# Reading a Mixed Sheet-and-Helix Surface: An Antibody Fv Against a DUF1876 Domain

The surface in question is a strip of β-strands beside a helix, joined by a short loop. The strands carry many charged side chains, both acidic and basic, while the helix offers tyrosines and glutamines. An antibody Fv covers both parts at once: the light chain (LC) sits mostly over the strands, and the heavy chain (HC) reaches across to the helix.

The target is a DUF1876 domain-containing protein from Actinomycetes. Every structure and every outcome below was computed, and none was measured in a laboratory.

Target: MSSSHQTWKTKIDIEDEGRSCRAEARLQGKTSRGLVGEGSAQAKPGDEYDAAIGHELAAARALSDLSYQLLYQGARDIEAHTHQEVTELRER

Starting design: VH: QVQLQQSGPELVRPGASVKMSCKASGYTFIKFYMHWVKQRPGQALEWIGMIEPQYGDTTLNQKFRGKATLNVDKSSNTAYMQLSSLTSEDSAVYYCAREVSGRLYWGQGTTLTVSS VL: DIQMTQSPASLSASVGETVTITCRASENIDDRVTWYQQKQGKSPQLLVYNANVLEEGVPSRFSGSGSGTQFSLKINSLQPEDFGGYFCQHYSFFRRTFGGGTKLEVK

This is the structural model for those sequences.
Amino acid sequence: MSSSHQTWKTKIDIEDEGRSCRAEARLQGKTSRGLVGEGSAQAKPGDEYDAAIGHELAAARALSDLSYQLLYQGARDIEAHTHQEVTELRER
Amino acid sequence: QVQLQQSGPELVRPGASVKMSCKASGYTFIKFYMHWVKQRPGQALEWIGMIEPQYGDTTLNQKFRGKATLNVDKSSNTAYMQLSSLTSEDSAVYYCAREVSGRLYWGQGTTLTVSS
Amino acid sequence: DIQMTQSPASLSASVGETVTITCRASENIDDRVTWYQQKQGKSPQLLVYNANVLEEGVPSRFSGSGSGTQFSLKINSLQPEDFGGYFCQHYSFFRRTFGGGTKLEVK
């Protein structure tokens, strides 16, 4: 009897446009459902645009969104398994 | 249960503006992008744009820049779209749709008729 | 922007037949395709996402396939309730484009 091991990867794609940055974080893996999180960052008028800061902020926001989408999908999967509504999402 | 309830039909004159609403319920409004889509009778769907409700960041299809403006009211869980400088080409059904990781779940649509 | 070319624009078929609708993307979009059904006078309803994952509650006679630039929606053993409109959509990097649609009519 062997143990089971699963690996999921997160691919983050980043695109700059003018003074803004957008990121897409996609979950990859055999059982991951291919969930996606999205985030962006935009320089305020008058501020200097720094692409490196934009990338960090957009990526962080995309990862945060992906985390929530995964939790949400988990709640929906629990409802399908138990046939009972899940109205509260918990990170623990 | 998740619902997107759109405002009722609109009959307006050319040159006017209109503001339509999409009231969300049954989910955490600020955690999901809201999209707007246009469909003229017998024609394909056209993506207008989307709004991130927590911070109000918008992305518009270039075709609709200057035509459509997207906003939200977080306290009422309601998304809004304003269309300006209306012409007969703006007569269509307009949908809001909630996004869940690339998947769209649609409201019932708002019919706009622009008539002289 | 990425273009989605859907074919055929219209299709006639009988109950019990199997039909296939295709979408071609103008560049590689991996599996970032959704399929929707839209009956006349109604809003679209999700059928398939990520090219080949069936939405919960959608009958198993629907299936999606493809990756890269070529995608298909297949409907096995058509039922009376399956006639209506069908649309593909891509989503990638904050961009969304719909295919032109397919009207599936009873023969």
């Amino acid at each position: 009897m062997s143990s089971s091991h699963q690996t999921w990867k997160t691919k983050i794609d980043i695109e700059d446009e003018g003074r803004s940055c957008r990121a897409e974080a996609r979950l990859q893996g055999k059982t991951s459902r291919g969930l996606v999180g999205e985030g962006s960052a935009q320089a305020k008028p008058g501020d200097e645009y720094d692409a490196a800061i934009g990338h960090e902020l957009a990526a962080a926001r995309a990862l945060s969104d992906l985390s929530y989408q995964l939790l949400y999908q988990g709640a929906r999967d629990i409802e399908a398994h138990t046939h009972q509504e899940v109205t509260e999402l918990r990170e623990r | 249960q998740v619902q997107l309830q759109q405002s009722g039909p609109e009959l307006v004159r050319p040159g006017a503006s209109v503001k339509m609403s999409c009231k969300a319920s049954g989910y955490t409004f600020i955690k999901f992008y809201m999209h707007w889509v246009k469909q003229r009778p017998g024609q394909a769907l056209e993506w207008i744009g989307m709004i991130e409700p927590q911070y109000g960041d918008t992305t518009l299809n270039q075709k609709f820049r200057g035509k459509a403006t997207l906003n939200v009211d977080k306290s009422s869980n309601t998304a809004y779209m304003q269309l300006s400088s209306l012409t007969s080409e703006d007569s269509a059904v307009y949908y809001c749709a909630r996004e869940v990781s690339g998947r769209l779940y649609w409201g019932q649509g708002t019919t706009l008729t622009v008539s002289s | 922007d990425i273009q989605m070319t859907q074919s055929p624009a219209s299709l006639s078929a009988s109950v019990g037949e199997t039909v296939t609708i295709t979408c071609r993307a103008s560049e590689n979009i991996d599996d970032r395709v959704t399929w929707y059904q839209q009956k006349q006078g109604k809003s679209p309803q999700l059928l398939v996402y990520n090219a080949n994952v069936l939405e919960e509650g959608v009958p198993s006679r629907f299936s999606g396939s493809g990756s890269g630039t070529q995608f298909s929606l297949k409907i096995n053993s058509l039922q009376p309730e399956d006639f209506g409109g069908y649309f593909c959509q891509h989503y990638s990097f904050f961009r969304r484009t719909f295919g032109g649609g397919t009207k599936l009519e009873v023969k």

Numbering runs sequentially along each chain shown, not by an antibody scheme. Binder residues carry HC or LC; residues without a prefix belong to the target.

In the starting model, HC K31 and HC F32 in CDR-H1 lie against Y68 on the helix, with HC F32 also touching Q69 and Y72. In CDR-H3, HC V100 meets Y72, HC S101 hydrogen-bonds to the backbone of V36, and HC R103 hydrogen-bonds to Q73. Over the strands, LC F93 and LC F94 supply nonpolar contact, while LC R32, LC R95 and LC R96 form salt bridges with E24, E15 and E38. LC D31 pairs with R26.

Each trial changed one or two residues of the best design so far, called the template.

## Trial 1: LC F93I with LC F94L

These two CDR-L3 swaps, made together, were neither favored nor disfavored by the calculation, so the template stayed as it was. LC F93 had rested on D13, with its backbone hydrogen-bonded to E24. Isoleucine touched D13, I14, E15, R22 and E24, and the backbone bond moved to R22. LC L94 left A23, E38 and G39 for E15 and E17, keeping R22. HC Y33 gained a hydrogen bond to R22, but LC R95 lost its salt bridge with E15. Both new side chains are still nonpolar, which may be why the gains and losses roughly balanced.

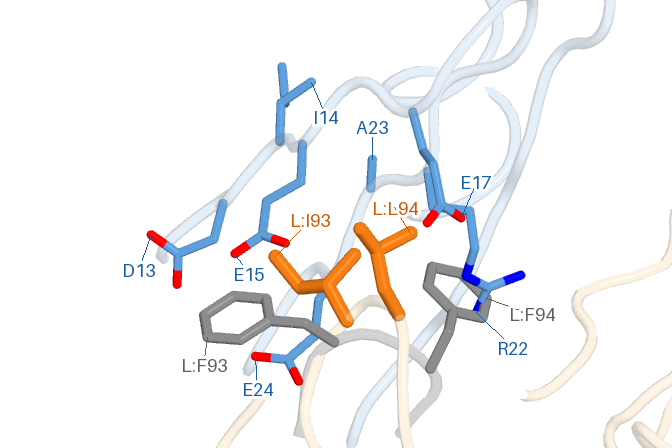
LC F93I and LC F94L beside target residues D13, I14, E15, E17, R22, A23 and E24, with the old side chains in gray, the new ones in orange and the target's residues in blue. In every panel, a dashed line is a polar contact in that particular model; some don't hold up in repeat predictions, and the text doesn't count them.

## Trial 2: HC V100L

This single swap in CDR-H3 was disfavored by the calculation, and the template was kept. Valine and leucine both lay against Y72, so the direct contact hardly changed. What disappeared was the hydrogen bond from the backbone of HC K31 to Q69. Leucine is the larger residue, and its extra bulk may have disturbed the neighboring loop, though the contacts alone do not settle it.

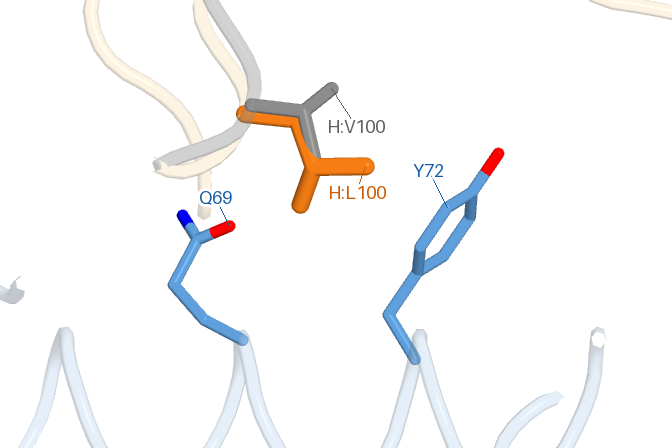
HC V100L beside target residues Q69 and Y72.

## Trial 3: HC F32L with LC F93H

The pair was inferior to the template by the score and was not carried forward. HC F32 had covered Y68, Q69 and Y72 on the helix, while LC F93 had sat by D13 on the strands. Neither replacement could be placed with confidence, so there are no new contacts to compare. Leucine lacks phenylalanine's ring and histidine is more polar, so either swap could have contributed.

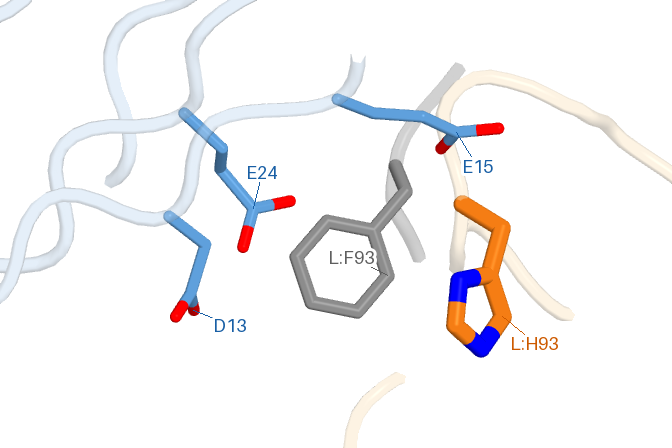
LC F93H beside target residues D13, E15 and E24.

## Trial 4: HC R103S

Shortening this CDR-H3 arginine to serine left the score about level, and the template did not change. HC R103 had hydrogen-bonded to Q73; serine made no lasting contact with the target. Elsewhere, LC F94 exchanged A23 for S40. The arginine's hydrogen bond may therefore add little to predicted binding, perhaps because a long, charged side chain gives up contact with water to make it.

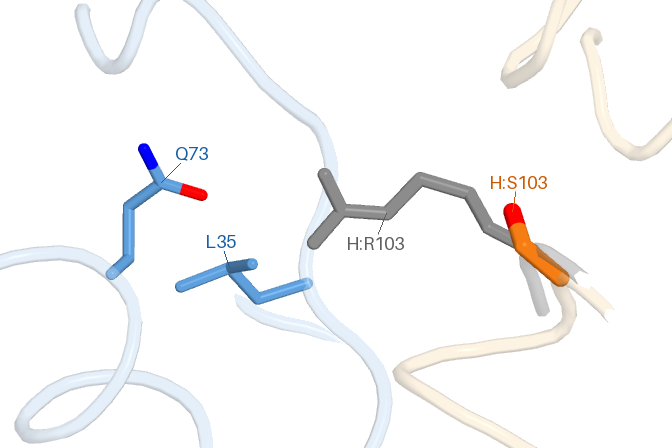
HC R103S beside target residues L35 and Q73.

## Trial 5: HC F32Y

Adding one hydroxyl to the CDR-H1 phenylalanine brought a large predicted loss, and the template stood. The original ring lay against Y68, Q69 and Y72, but the tyrosine had no reliable placement there. Since the two side chains differ only by that hydroxyl, a polar group may be poorly accommodated at this spot. The model does not show where the conflict would arise.

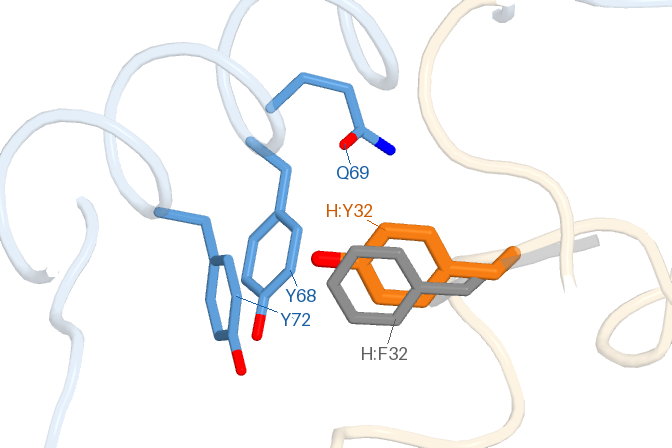
HC F32Y beside target residues Y68, Q69 and Y72.

## Trial 6: HC S101F with LC R32K

Together these swaps were predicted to impair binding, so neither was kept. HC S101 had touched L35 and hydrogen-bonded to the backbone of V36. Phenylalanine lay instead against Y68, Q69 and Y72, while HC F32 lost its contacts with Q69 and Y72. LC K32 gave up the arginine's salt bridge with E24, stayed close to the like-charged R26, and hydrogen-bonded to the backbone of G34.

The whole binder shifted, bringing a new salt bridge between LC D30 and R26, among other changes. The bulky new ring may have displaced HC F32, but the trial cannot separate the two swaps.

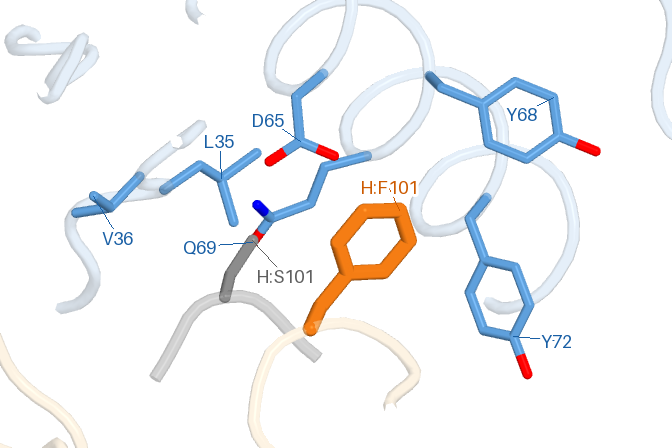
HC S101F beside target residues L35, V36, D65, Y68, Q69 and Y72.

## Trial 7: HC V100G with LC S92R

This pair was favored by the calculation, and both swaps entered the template. HC G100 gave up valine's contact with Y72 and came only slightly near Q69. On the light chain, LC S92 had made little contact with E24, whereas arginine formed a salt bridge with it.

HC Y33 gained a hydrogen bond to the backbone of E38, and LC N50 gained one to the backbone of G34. HC S101 moved from L35 to Q69, and HC D57 lost its hydrogen bond to S40. Placing a positive charge beside an acidic residue is a plausible source of the gain, but the share owed to each swap is unknown.

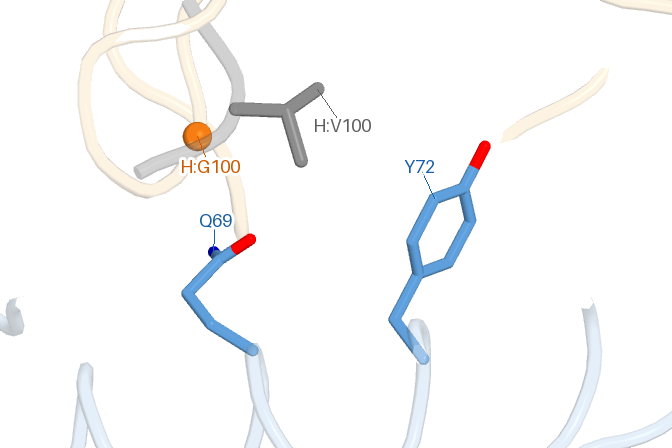
HC V100G beside target residues Q69 and Y72.

## Trial 8: HC Y33S

Replacing this CDR-H1 tyrosine with serine made almost no difference to the score, and the template was retained. The tyrosine had touched E38 and hydrogen-bonded to its backbone; serine held no steady contact. HC K31 also lost a salt bridge with E91, which it had formed in the template. In return, HC E52 gained a hydrogen bond to S40, which may have offset part of the loss.

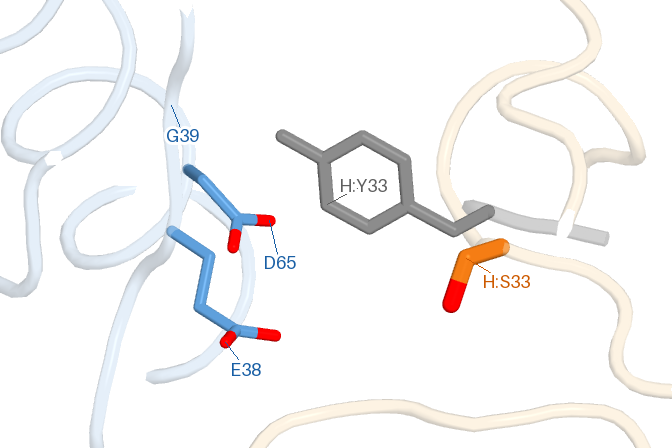
HC Y33S beside target residues E38, G39 and D65.

## Trial 9: LC F94V

This lone CDR-L3 swap was strongly disfavored by the calculation, leaving the template in place. In the template, LC F94 lay across R22, E38, G39 and S40, and its backbone hydrogen-bonded to E38. The valine could not be positioned reliably. It is also nonpolar but much smaller, so it probably cannot cover the same stretch of strand. Leucine, an intermediate size, had held level in Trial 1 alongside LC F93I.

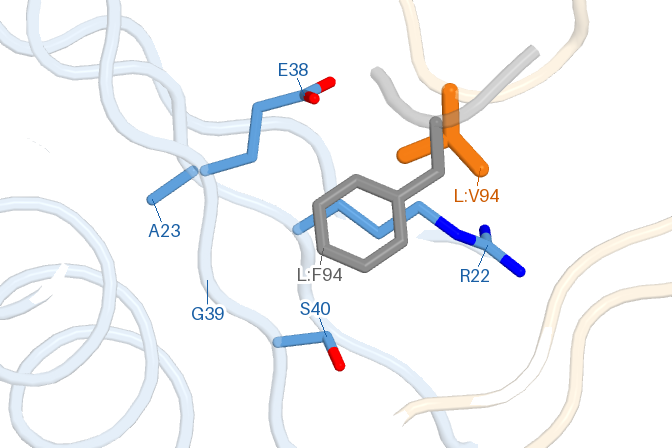
LC F94V, laid onto the earlier design's pose, beside target residues R22, A23, E38, G39 and S40.

## Trial 10: HC K31A

Cutting this CDR-H1 lysine back to alanine was far inferior by the score, and the swap was dropped. Alanine still touched Y68 but could not form the salt bridge with E91. LC Y49 and LC N50 also lost their hydrogen bonds to R33.

Removing a positive charge near an acidic residue may have hurt. Yet the same salt bridge vanished in Trial 8 at no clear cost, so its loss is not a full explanation.

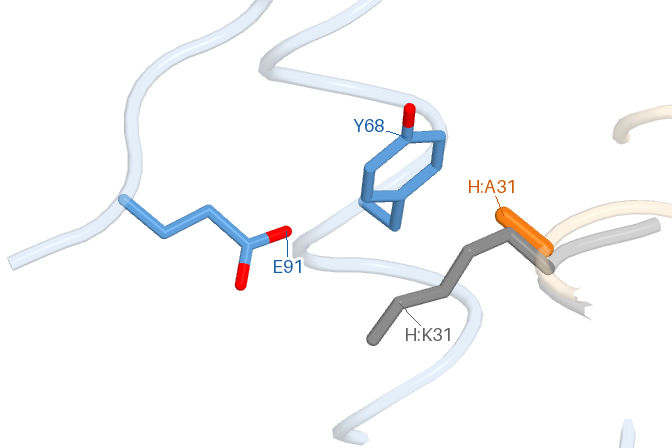
HC K31A beside target residues Y68 and E91.

## Trial 11: HC E99K with LC R92N

This combination brought a predicted loss, and the template was unchanged. HC E99 sits close to E38, a like-charged neighbor, but the lysine came only loosely near V36, E38 and Q69, with no firm salt bridge. LC N92 lost the arginine's salt bridge with E24.

HC K31 also let go of Y68 and E91, and HC F32 of Y72, although HC R65 gained a salt bridge with E17. Asparagine has no charge to offer E24, which may be part of the cost; the effect of HC E99K on its own remains open.

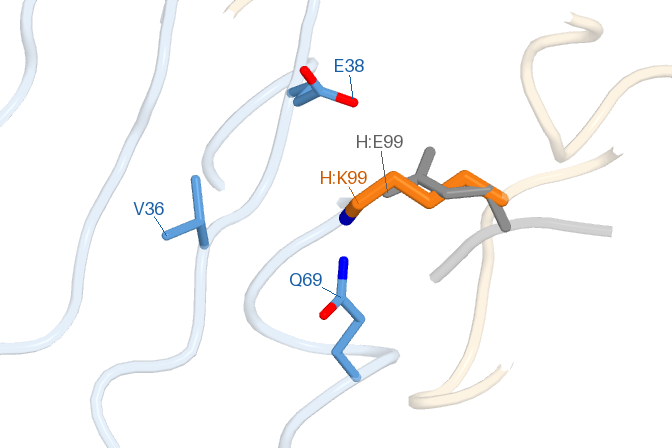
HC E99K beside target residues V36, E38 and Q69.

## Trial 12: HC F32Q with LC F93L

Tried together, these swaps were disfavored by the calculation and went no further. HC Q32 kept contact with Y68 but lost Q69 and Y72. LC L93 still touched D13, E15 and E24, gained A23, and kept the backbone hydrogen bond to E24, while I14 and R22 dropped away. The larger change was on the helix side, where a polar, ringless side chain may be a poor substitute for phenylalanine. The pairing leaves that unproven.

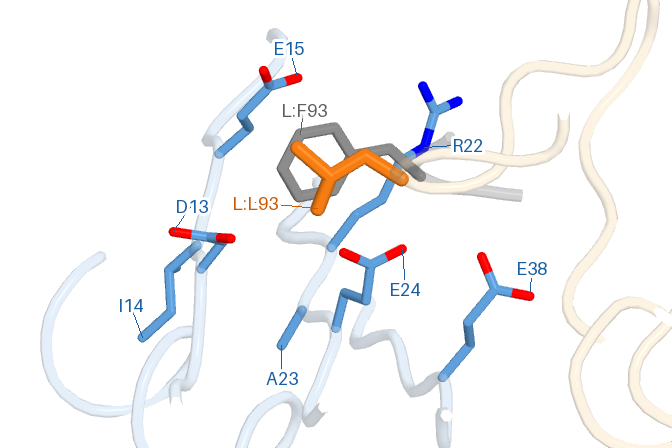
LC F93L beside target residues D13, I14, E15, R22, A23, E24 and E38.

## Trial 13: HC G100Y

Filling the glycine position with tyrosine was predicted to impair binding, so glycine stayed. The new side chain touched L35, Q69 and Y72, and hydrogen-bonded to Q73 and to the backbone of Q69. Meanwhile HC R103 lost its bond to Q73, and LC Y49 its bond to R33. More contacts did not bring a better score; a large side chain may crowd this part of CDR-H3, as the smaller leucine may have done in Trial 2.

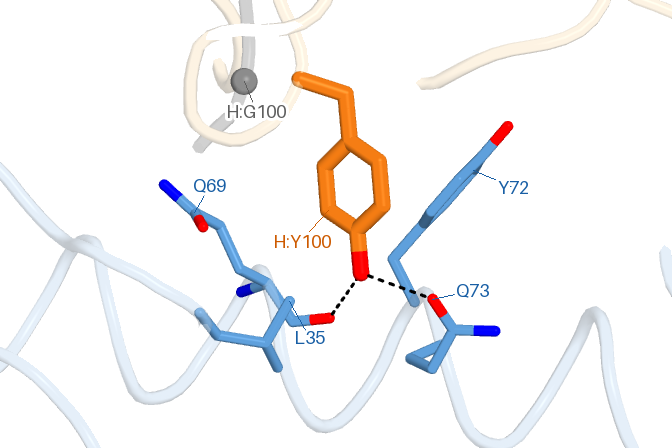
HC G100Y beside target residues L35, Q69, Y72 and Q73.

## Trial 14: HC Y55M with HC S101P

A large predicted loss followed from this pair, and the template held. HC Y55 had made only slight contact with R61, while HC S101 hydrogen-bonded to the backbone of V36 and touched Q69. Neither replacement had a dependable placement. Proline lacks the serine hydroxyl, so it cannot make that side-chain hydrogen bond, but the share of each swap is unresolved.

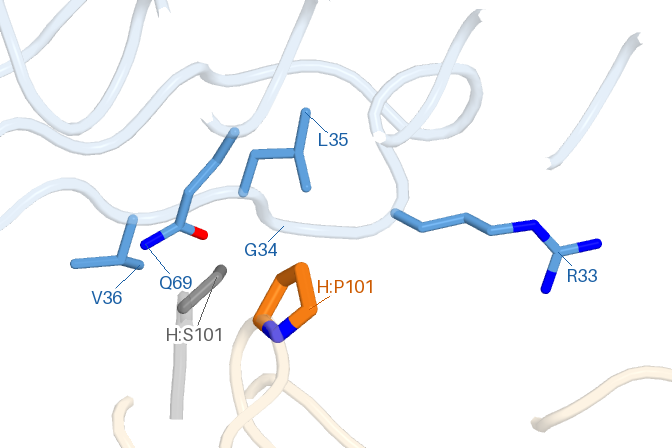
HC S101P beside target residues R33, G34, L35, V36 and Q69.

## Trial 15: HC D57Y

On its own, this CDR-H2 swap was superior by the score, and it joined the template. The aspartate had come only loosely near S40, Q42 and R61, whereas the tyrosine settled against A41 and Q42. Around it, HC E52 gained a hydrogen bond to S40, HC Y55 one to R61, and HC T59 a contact with R22. LC F94 gave up S40 and its backbone bond to E38. A broad aromatic side chain can cover more of this strand than a short acidic one, which probably accounts for some of the gain.

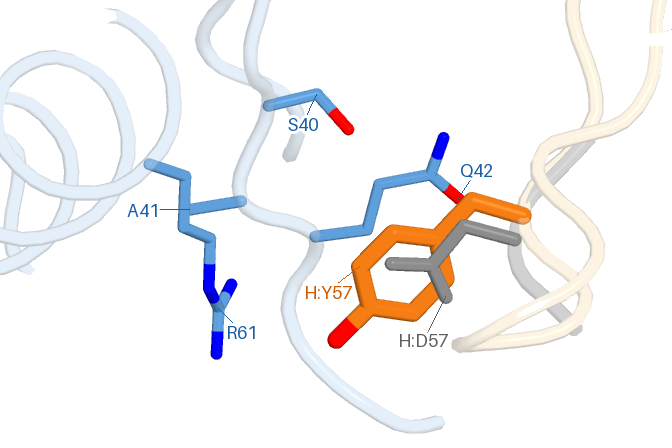
HC D57Y beside target residues S40, A41, Q42 and R61.

## Trial 16: HC S101G with LC R32E

The calculation strongly disfavored this pair, and neither swap was kept. HC S101 had again been bonded to the backbone of V36, and LC R32 had lain against R26 despite their like charges. Neither new residue could be located with confidence. Glycine has no side chain with which to replace the serine's hydrogen bond. Glutamate might have been expected to suit R26, and the contacts do not explain why no benefit appeared.

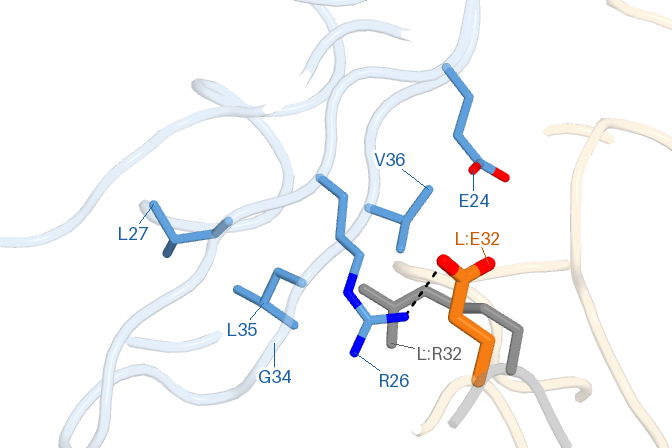
LC R32E beside target residues E24, R26, L27, G34, L35 and V36.

## Trial 17: HC G100L with HC R103Y

These CDR-H3 swaps were far inferior to the template by the score, and both were dropped. HC L100 lay against Y72, but HC Y103 found no stable partner in place of Q73. In CDR-H2, HC E52 lost its hydrogen bond to S40, and HC Y55 lost R61 altogether. Bulk at position 100 may again have been unwelcome, though the tyrosine at 103 could share the blame.

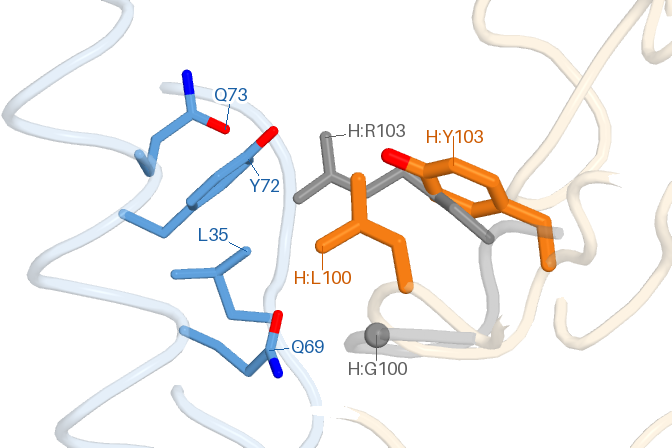
HC G100L and HC R103Y beside target residues L35, Q69, Y72 and Q73.

## The best design

The overall best is the template from Trial 15, which carries HC V100G, LC S92R and HC D57Y. The calculation strongly favored it over the starting design, with moderate confidence in its interface. The salt bridge from LC R92 to E24, seen in Trial 7, is not among the main contacts of this final model, so its role remains uncertain.

Final design: VH: QVQLQQSGPELVRPGASVKMSCKASGYTFIKFYMHWVKQRPGQALEWIGMIEPQYGYTTLNQKFRGKATLNVDKSSNTAYMQLSSLTSEDSAVYYCAREGSGRLYWGQGTTLTVSS VL: DIQMTQSPASLSASVGETVTITCRASENIDDRVTWYQQKQGKSPQLLVYNANVLEEGVPSRFSGSGSGTQFSLKINSLQPEDFGGYFCQHYRFFRRTFGGGTKLEVK

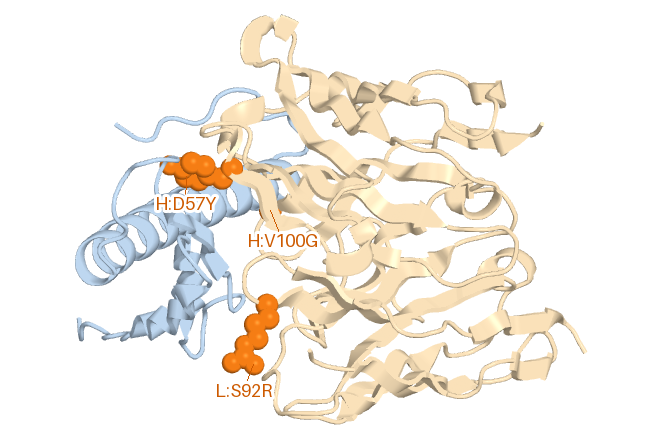
The whole final complex, with the target in pale blue, the binder in pale orange, and the side chains that differ from the start (HC V100G, LC S92R and HC D57Y) as orange spheres.

## What this target wants from a binder

On the helix, the predictions favor phenylalanine at HC 32, against Y68 and Y72. Tyrosine alone was heavily penalized there; leucine and glutamine also lost, but in pairs. Lysine at HC 31 is worth keeping, since alanine alone cost a great deal. At HC 100, leucine and tyrosine each lost when tried singly, so a small residue looks safer, although glycine's own benefit was never separated from that of LC S92R.

Over the strands, LC 94 calls for a large nonpolar side chain: phenylalanine served well, valine did not, and leucine was tolerated alongside LC F93I. LC 93 also sits in nonpolar contact, but its preferences are less certain because it was never changed alone. At HC 57, tyrosine against A41 and Q42 is the clearest single gain.

Charge deserves care. Arginine at LC 92 suits the acidic E24 in principle, but it arrived and was removed only in company. Serine at HC 101, bonded to the backbone of V36, and arginine at LC 32 are best left alone, since every pair that altered them lost. HC Y33 and HC R103 look more forgiving, as serine held level at each.

The broad caution is against adding bulk at HC 100, polarity at HC 32, or a side chain too small to cover the strands at LC 94. Extra contacts in a model do not guarantee a better prediction.